# Designing a minibinder for a Pseudomonas aeruginosa VgrG-family protein

The surface this binder covers is mostly β-structure: two target strands with backbone available for pairing, their flanking loops, and a largely hydrophobic patch where helices meet the sheet. It belongs to a contractile injection system protein of the VgrG/Pvc8 family from Pseudomonas aeruginosa, and the sequence used may be just one domain.

Target sequence: HRQVYLGFDDQGHGVHGLVYRVAQGDSGRRLTRYQLSLAPHLAYLAHSSHQRIFQHKTVPQIVAQVLAGQGIHSDRFEFRLSGDYPEREYCVQFGESDLAFIQRLCAELGIHYHFQHSPEAHLLVFGDDQTVFAQMDQPTPDRPG

Starting binder, 63 residues: RLYLFAEPNDSLRELFNEPDLGIWTLNILYDHDRDRAEAIGTYTSPDGRRRRSEAFRLRIRED

Backbone model:
């Protein structure tokens, strides 16, 4: 997937994403039409699935492993969690996409996520604190991490 | 890597400040003589129920 950044102003606000679709339409000597679609990398995990078991791992560890297996490496996500999450002796992914699995595990524990965008990348940030949740209630394109 | 820089537009900022995993589609008309583009950007929510569009001008840079 190719990376795209769309900046909205001179103040560093914008959106970064991966190219979902690129189409080139009519092209003359002067004018060319393009269509491109982009989404966060996490959205693409809806198109992968696994039947597997995780043992003796916390939910953050399981989520990190699933993300890394789909190319979202540790420099592209962050856990900002206040709670203690015990190891699961047995955690099963079955009949669901990698995205659905991550979302289900997070929802079970009250873990939410959002994105922080820059021209270079978008960071996936997980949180469970009321302070982080309260900041997500605002449309804050320039919110620090 | 592709960089798109829109002319400052508060409505565009609102359009692309969605908190979910929707799709952003850009329909771009690029003018090779002027090295400039006009675009319609559309956000579509994951369930397809929220759809918002905005027209803007942009410049394209490729790294």
């Amino acid at each position: 997937h190719r990376q795209v950044y769309l900046g909205f102003d001179d103040q560093g606000h914008g959106v970064h994403g991966l190219v979902y679709r690129v189409a080139q339409g009519d092209s003359g000597r002067r004018l060319t039409r393009y269509q491109l679609s982009l989404a966060p990398h996490l959205a693409y995990l809806a198109h992968s699935s696994h039947q597997r078991i995780f043992q003796h791992k916390t939910v953050p560890q399981i989520v990190a492993q699933v993300l890394a297996g789909q190319g979202i490496h540790s420099d592209r996500f962050e856990f900002r969690l206040s709670g203690d999450y015990p190891e699961r002796e047995y955690c099963v992914q079955f009949g669901e996409s990698d995205l659905a699995f991550i979302q289900r595990l997070c929802a079970e524990l009250g873990i939410h996520y959002h994105f922080q965008h820059s021209p270079e990348a978008h960071l996936l940030v997980f949180g469970d604190d009321q302070t982080v949740f309260a900041q997500m209630d605002q449309p804050t394109p320039d919110r620090p991490g | 890597r592709l960089y798109l820089f829109a002319e400052p537009n508060d409505s565009l900022r609102e359009l692309f400040n969605e908190p979910d995993l929707g799709i952003w589609t850009l329909n771009i008309l690029y003018d090779h003589d002027r090295d400039r583009a006009e675009a319609i950007g559309t956000y579509t929510s994951p369930d397809g129920r929220r759809r918002r569009s905005e027209a803007f001008r942009l410049r394209i840079r490729e790294d």

The binder's first strand pairs with target Q3 to G7, and its second, running into a loop, with target L38 back to R30. Between them, a short binder helix and loop lie over target F8. Each round alters the parent, the best design so far. All structures and outcomes here come from computation, not from an assay.

## Round 1

The binder changes are L to W at position 2, E to S at 7 and N to Q at 27. This variant is predicted to keep its affinity. W2 preserves the strand pairing and extends its packing from target V4 to R2 and L36. Q27 rests against target Q35 where asparagine made a hydrogen bond, and position 7 still only grazes the target. The added surface brings no net benefit, so the parent stays.

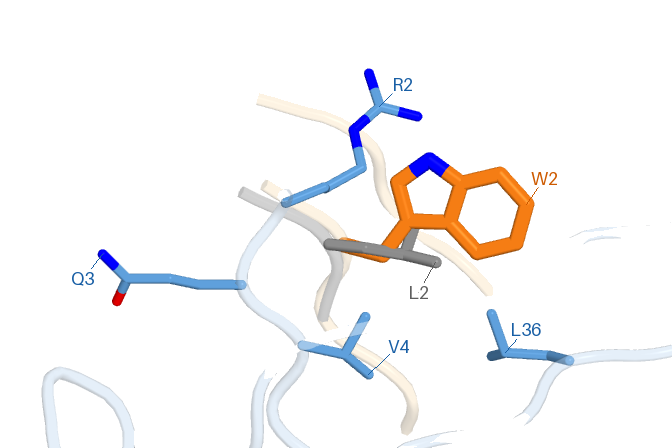
L to W at binder position 2 beside target R2, Q3, V4 and L36, with the old side chain gray, the new one orange and target residues blue. Dashes in these pictures mark polar contacts in a single prediction; only those that persist from model to model count as bonds in the text.

## Round 2

Here L goes to Y at position 4, F to Y at 16, D to S at 31 and D to E at 33. The predicted affinity about equals the parent's. Y4 reaches target L36, while Y16 trades target L6 and V15 for H13 and G14. The salt bridge to target R30 passes from binder position 31 to 33, and binder R1 and Y3 lose polar contacts with target E120. Gains and losses may cancel; the parent is retained.

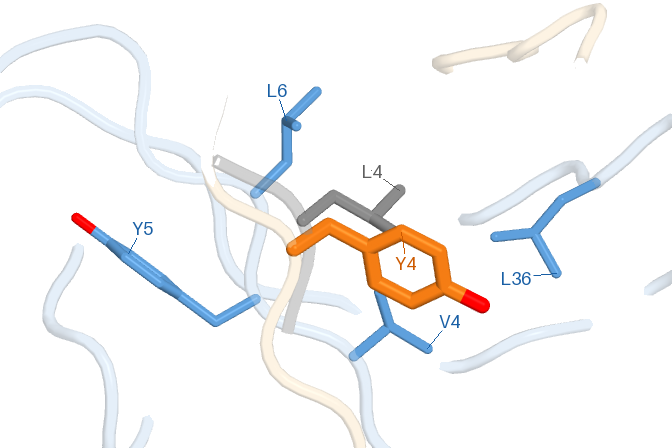
L to Y at position 4, with target V4, Y5, L6 and L36.

## Round 3

The single change is L to G at position 21, in a loop. The modelled bond with the target is about as strong as the parent's. Leucine sits against target P40, L42, A43, L99, Y113 and F115, whereas glycine merely brushes P40 and A43. Surprisingly, this hydrophobic contact seems dispensable here. The parent keeps its leucine.

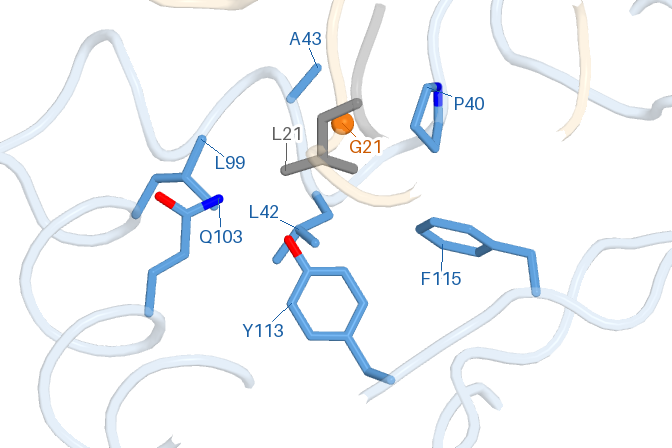
L to G at position 21, with target P40, L42, A43, L99, Q103, Y113 and F115.

## Round 4

With N to Y at loop position 17, the binder is expected to hold its affinity. Asparagine touches target P141, and tyrosine finds no steady partner, which suggests this position contributes little. The change is not adopted.

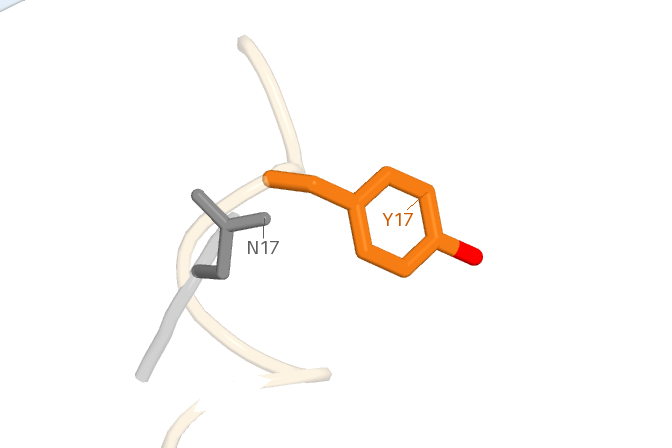
N to Y at position 17, with the old binder laid onto the new pose and no target residue near enough to draw.

## Round 5

This round combines L to H at position 12, L to N at 26 and R to Q at 34. The computed affinity trails the parent's. H12 leaves target F8, and N26 replaces packing on target L36 with a hydrogen bond to its backbone. Q34 removes a positive charge near target R30, but the pose shifts and binder R1 loses its salt bridge to target E120. Making two hydrophobic contacts polar is the likely cost.

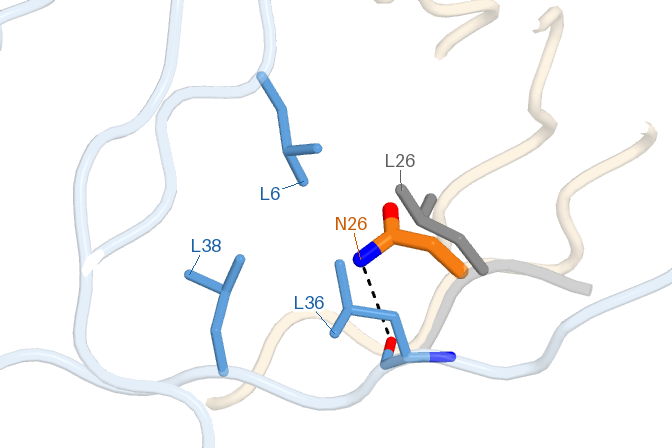
L to N at position 26, with target L6, L36 and L38.

## Round 6

R goes to D at position 34. Binding is predicted to be about as strong as in the parent. The like-charge pairing with target R30 becomes a salt bridge, yet nothing is gained overall, perhaps because water screens charges on this loop. Arginine stays.

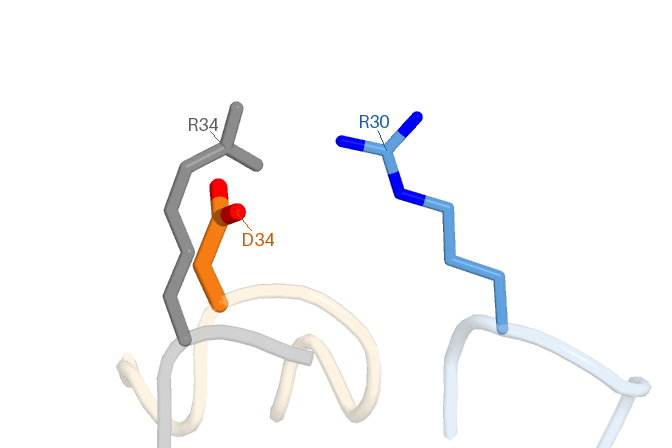
R to D at position 34 beside target R30, with the old binder laid onto the new pose.

## Round 7

The changes are R to Q at position 1, L to H at 2, A to Q at 6 and L to M at 26. The variant loses affinity in the prediction. Q1 gives up arginine's contacts with target Q3, P119 and E120, and H2 no longer pairs with the backbone of target Q3 and Y5. Q6 picks up target F8, and M26 moves its packing from target L36 to L6. The start of the first strand appears to loosen, and the parent stands.

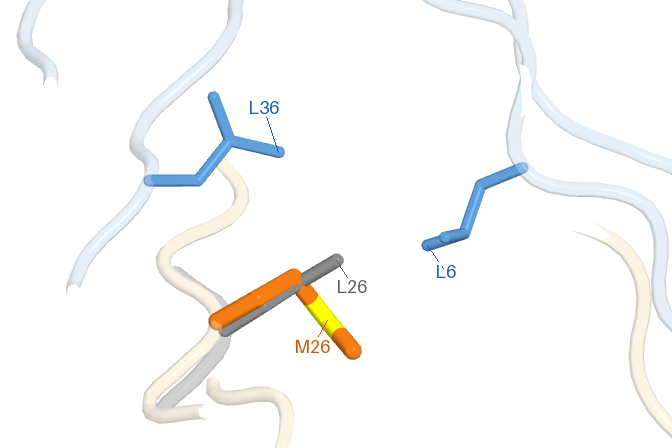
L to M at position 26, with target L6 and L36.

## Round 8

R becomes F at position 13, F becomes E at 16, T becomes Y at 25 and L becomes H at 26. The predicted affinity falls far below the parent's. The complex cannot be placed reliably, so there are no new contacts to read. In the parent, these positions engage target F8, D9 and H13, the L6 and V15 surface, and Q35 to S37. Polar replacements at the hydrophobic positions 16 and 26 are plausible culprits, but none of the changes is isolated.

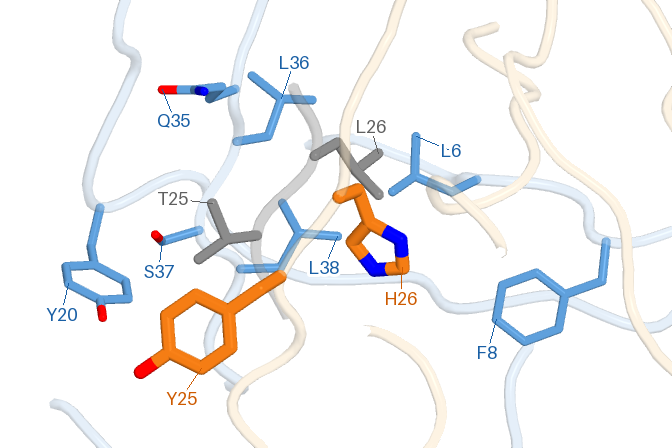
L to H at position 26 and T to Y at 25, with target L6, F8, Y20 and Q35 to L38.

## Round 9

Next come L to I at position 4, N to V at 27, Y to G at 30 and F to Y at 56. The modelled bond is weaker than the parent's. I4 keeps leucine's contacts, and V27 swaps the hydrogen bond to target Q35 for packing on Q35 and R33. G30 loses contact with target Y34, and Y56 with target L6. Glycine also favors strands poorly, so position 30 may bear part of the cost.

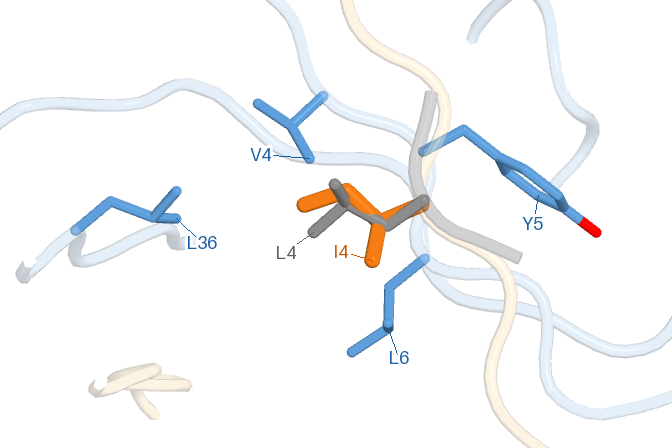
L to I at position 4, with target V4, Y5, L6 and L36.

## Round 10

This variant carries R to Y at position 1, Y to W at 3, F to M at 16 and I to L at 28. It is predicted to lose affinity. Y1 cannot form the salt bridge with target E120, and W3 keeps target P119 but loses Y5 and the E120 hydrogen bond. M16 lets go of target L6. New packing by L28 on target Y34 and L36 apparently does not compensate.

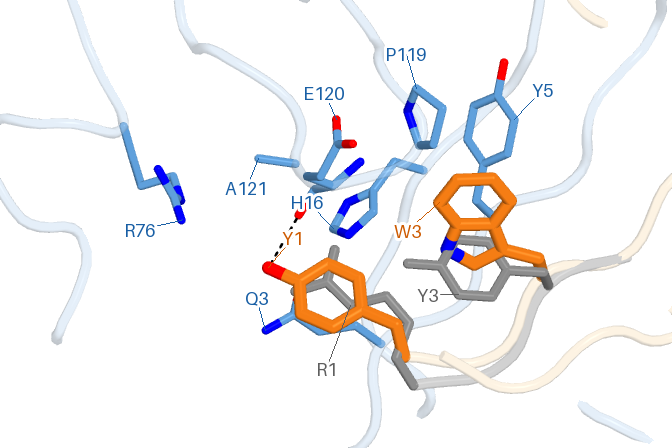
R to Y at position 1 and Y to W at 3, with target residues including Q3, Y5, P119 and E120.

## Round 11

The changes are E to V at position 7, I to V at 28 and H to Q at 32. The expected affinity is below the parent's. Contacts at 7 and 28 are unaltered. Q32 retains the backbone bond to target R30 but loses histidine's packing on target R30 and L31 and its hydrogen bond to T32. That makes the lost imidazole the likeliest explanation.

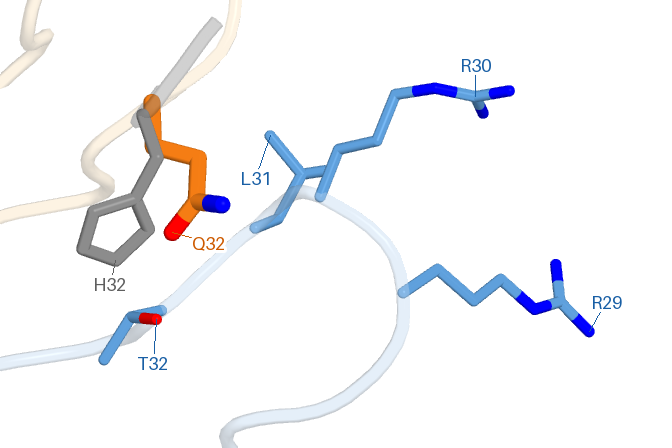
H to Q at position 32, with target R29, R30, L31 and T32.

## Round 12

Y goes to P at position 3, F to L at 16 and Y to L at 30. Predicted binding is weaker than in the parent. P3 loses target P119 and E120 and scarcely meets Y5, while neighboring binder L2 unpairs from target Q3. Proline lacks an amide hydrogen and probably distorts the strand. L16 drops target L6, whereas L30 preserves tyrosine's contacts.

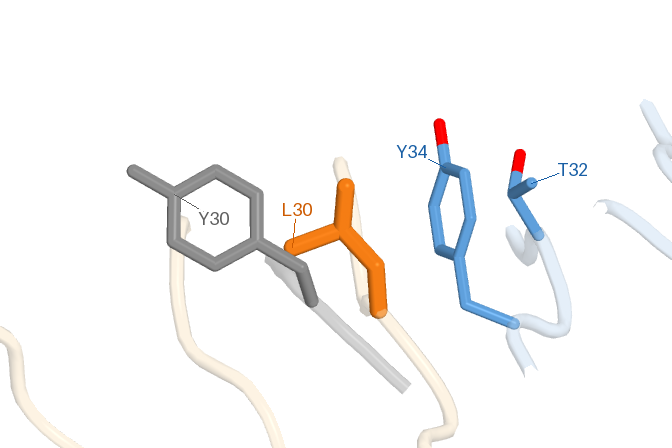
Y to L at position 30, with target T32 and Y34.

## Round 13

L to Y at position 4 returns, this time alone. The binder loses predicted affinity. As in round 2, the ring adds target L36 to V4 and L6, while binder R1 and Y3 lose polar contacts with target E120. The larger side chain may nudge the strand out of place, a cost that the accompanying changes in round 2 perhaps offset. Leucine stays.

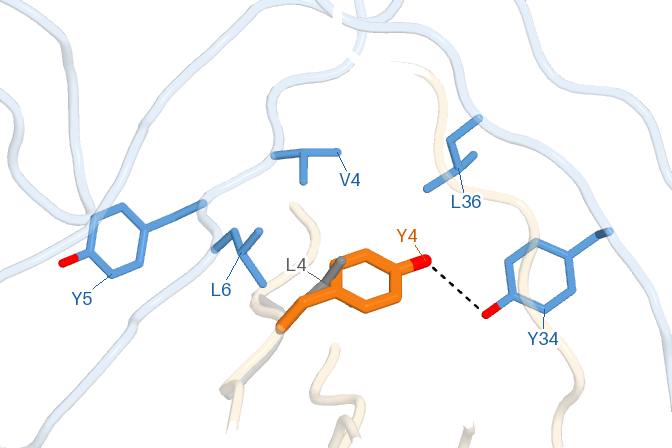
L to Y at position 4, with target V4, Y5, L6, Y34 and L36.

## Round 14

Here L becomes F at position 12, I becomes V at 28 and Y becomes F at 30. The computed affinity is lower than the parent's. F12 still lies on target F8, V28 still pairs with target Y34, and F30 still packs on that tyrosine. The contacts do not explain the loss, though V28 also features in round 11.

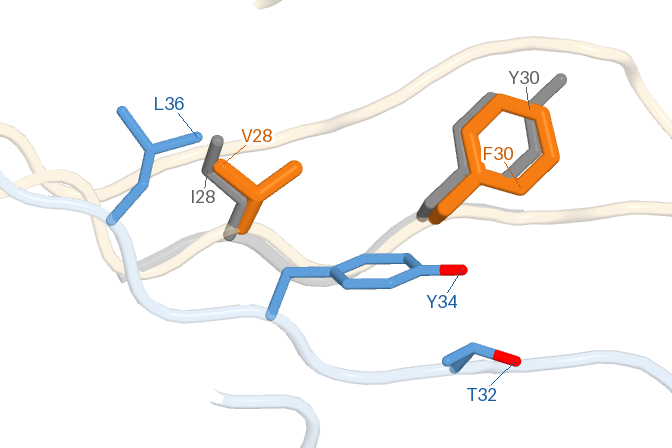
Y to F at position 30 and I to V at 28, with target T32, Y34 and L36.

## Round 15

The changes are R to I at position 13, N to Y at 17, L to V at 21 and I to G at 28. The modelled bond is far weaker than the parent's, and no reliable binding geometry emerges. Y17 is tolerated alone, as is complete removal of the side chain at 21. Suspicion therefore falls on G28, which could destabilize the strand pairing at target Y34, and on I13, which cannot make arginine's polar bonds to target D9 and H13.

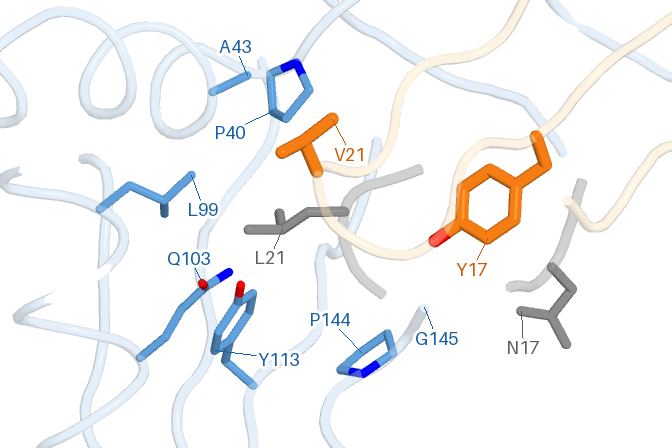
L to V at position 21 and N to Y at 17, with target residues including P40, A43, L99, Q103 and Y113.

## Round 16

With F to L at position 5, in the first strand, the binder is predicted to gain affinity. Phenylalanine only skims target G7, whereas leucine packs against target Y5. Binder W24 also gains target L6, and binder E62 reaches target R2. The smaller side chain may let the strand seat better. This variant becomes the parent.

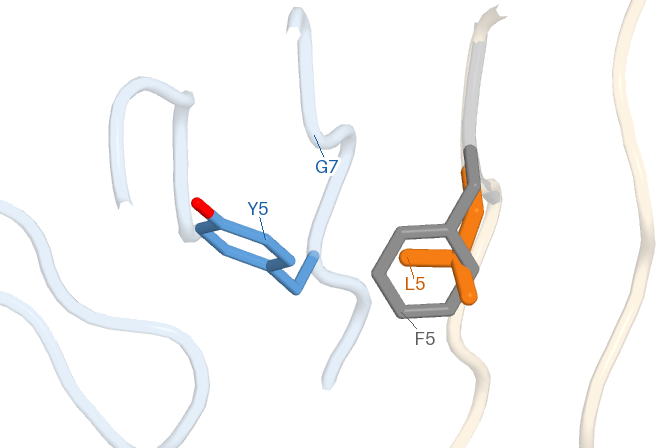
F to L at position 5, with target Y5 and G7.

## Round 17

R goes to F at position 13, D to R at 33 and L to M at 58. The predicted affinity exceeds the parent's. In this parent, binder R13 contacts only target H13; F13 gives up that hydrogen bond but lies across target F8, D9 and H13. R33 brings like charge near target R30, and M58 loses a marginal contact with target L6. Aromatic packing by F13 is the most plausible benefit, which also suggests it is not the trouble in round 8. All three changes carry forward.

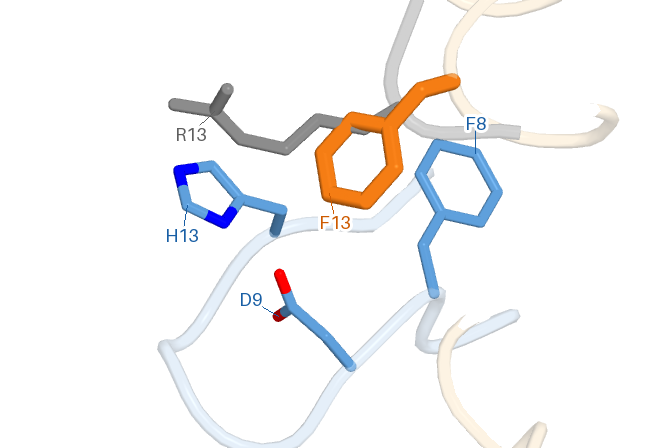
R to F at position 13, with target F8, D9 and H13.

## Round 18

This round brings L to I at position 26, N to D at 27, I to F at 28 and R to H at 57. The modelled bond is stronger than the parent's. I26 keeps its backbone pairing with target L36 but leaves target L6. D27 adds packing to the hydrogen bond with target Q35, F28 retains both pairing and packing with target Y34, and position 57 stays off the interface. A broader ring against Y34 and a strand-favoring isoleucine could both help, though the contacts change little. All four enter the parent.

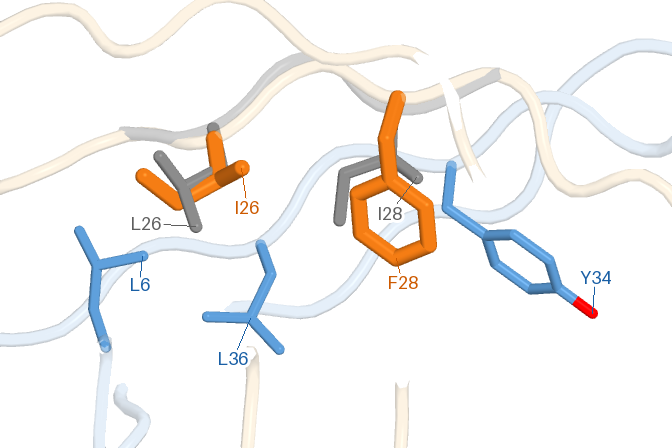
I to F at position 28 and L to I at 26, with target L6, Y34 and L36.

## Round 19

The changes are L to E at position 21, R to V at 33 and E to D at 62. The variant is predicted to lose affinity. E21 hydrogen-bonds to target Q103 and Y113 but abandons L42, L99 and F115. V33 still touches target R30, while the shorter D62 loses the salt bridge to target R2. Since glycine is tolerated at 21, any cost there more likely comes from partly burying a charge than from lost packing. The parent stands.

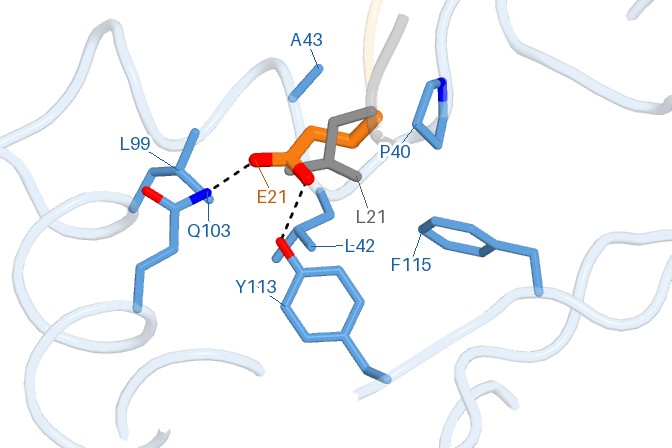
L to E at position 21, with target P40, L42, A43, L99, Q103, Y113 and F115.

## What the predictions favor

The best design is the one from round 18, which carries the changes of rounds 16, 17 and 18. Its predicted binding is far better than that of the start, and its interface is modelled with confidence.

Final binder: RLYLLAEPNDSLFELFNEPDLGIWTIDFLYDHRRDRAEAIGTYTSPDGRRRRSEAFHMRIRED

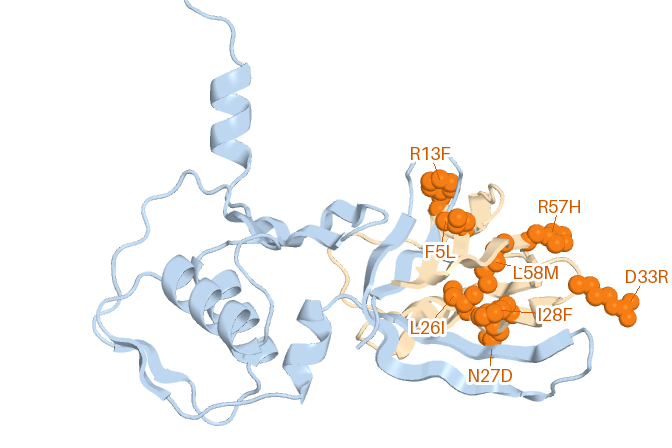
The final complex, with the target pale blue, the binder pale orange and side chains that differ from the start as orange spheres.

Above all, the predictions favor two well-paired strands. Binder positions 2, 4 and 6 bond to the backbone of target Q3, Y5 and G7, and the even positions from 24 to 32 bond to target L38 back to R30. Leucine suits binder positions 4 and 5, where single changes show that it beats an aromatic ring. Binder R1 and Y3 hold the strand's end near target E120 and P119.

The remaining preferences rest mostly on combined changes. Around target F8, the favored binder residues are hydrophobic: L12, F13, F16 and W24. Along the second strand they are an aliphatic residue at 26, a small hydrogen-bonding one at 27 facing target Q35, aromatics at 28 and 30 against target Y34, and histidine at 32 by target T32.

Neither the side chain at binder position 21 nor an extra salt bridge to target R30 appears necessary. The predictions argue against proline or glycine in the paired strands, polar residues at binder positions 12 and 26, and a negative charge at 16 or 21.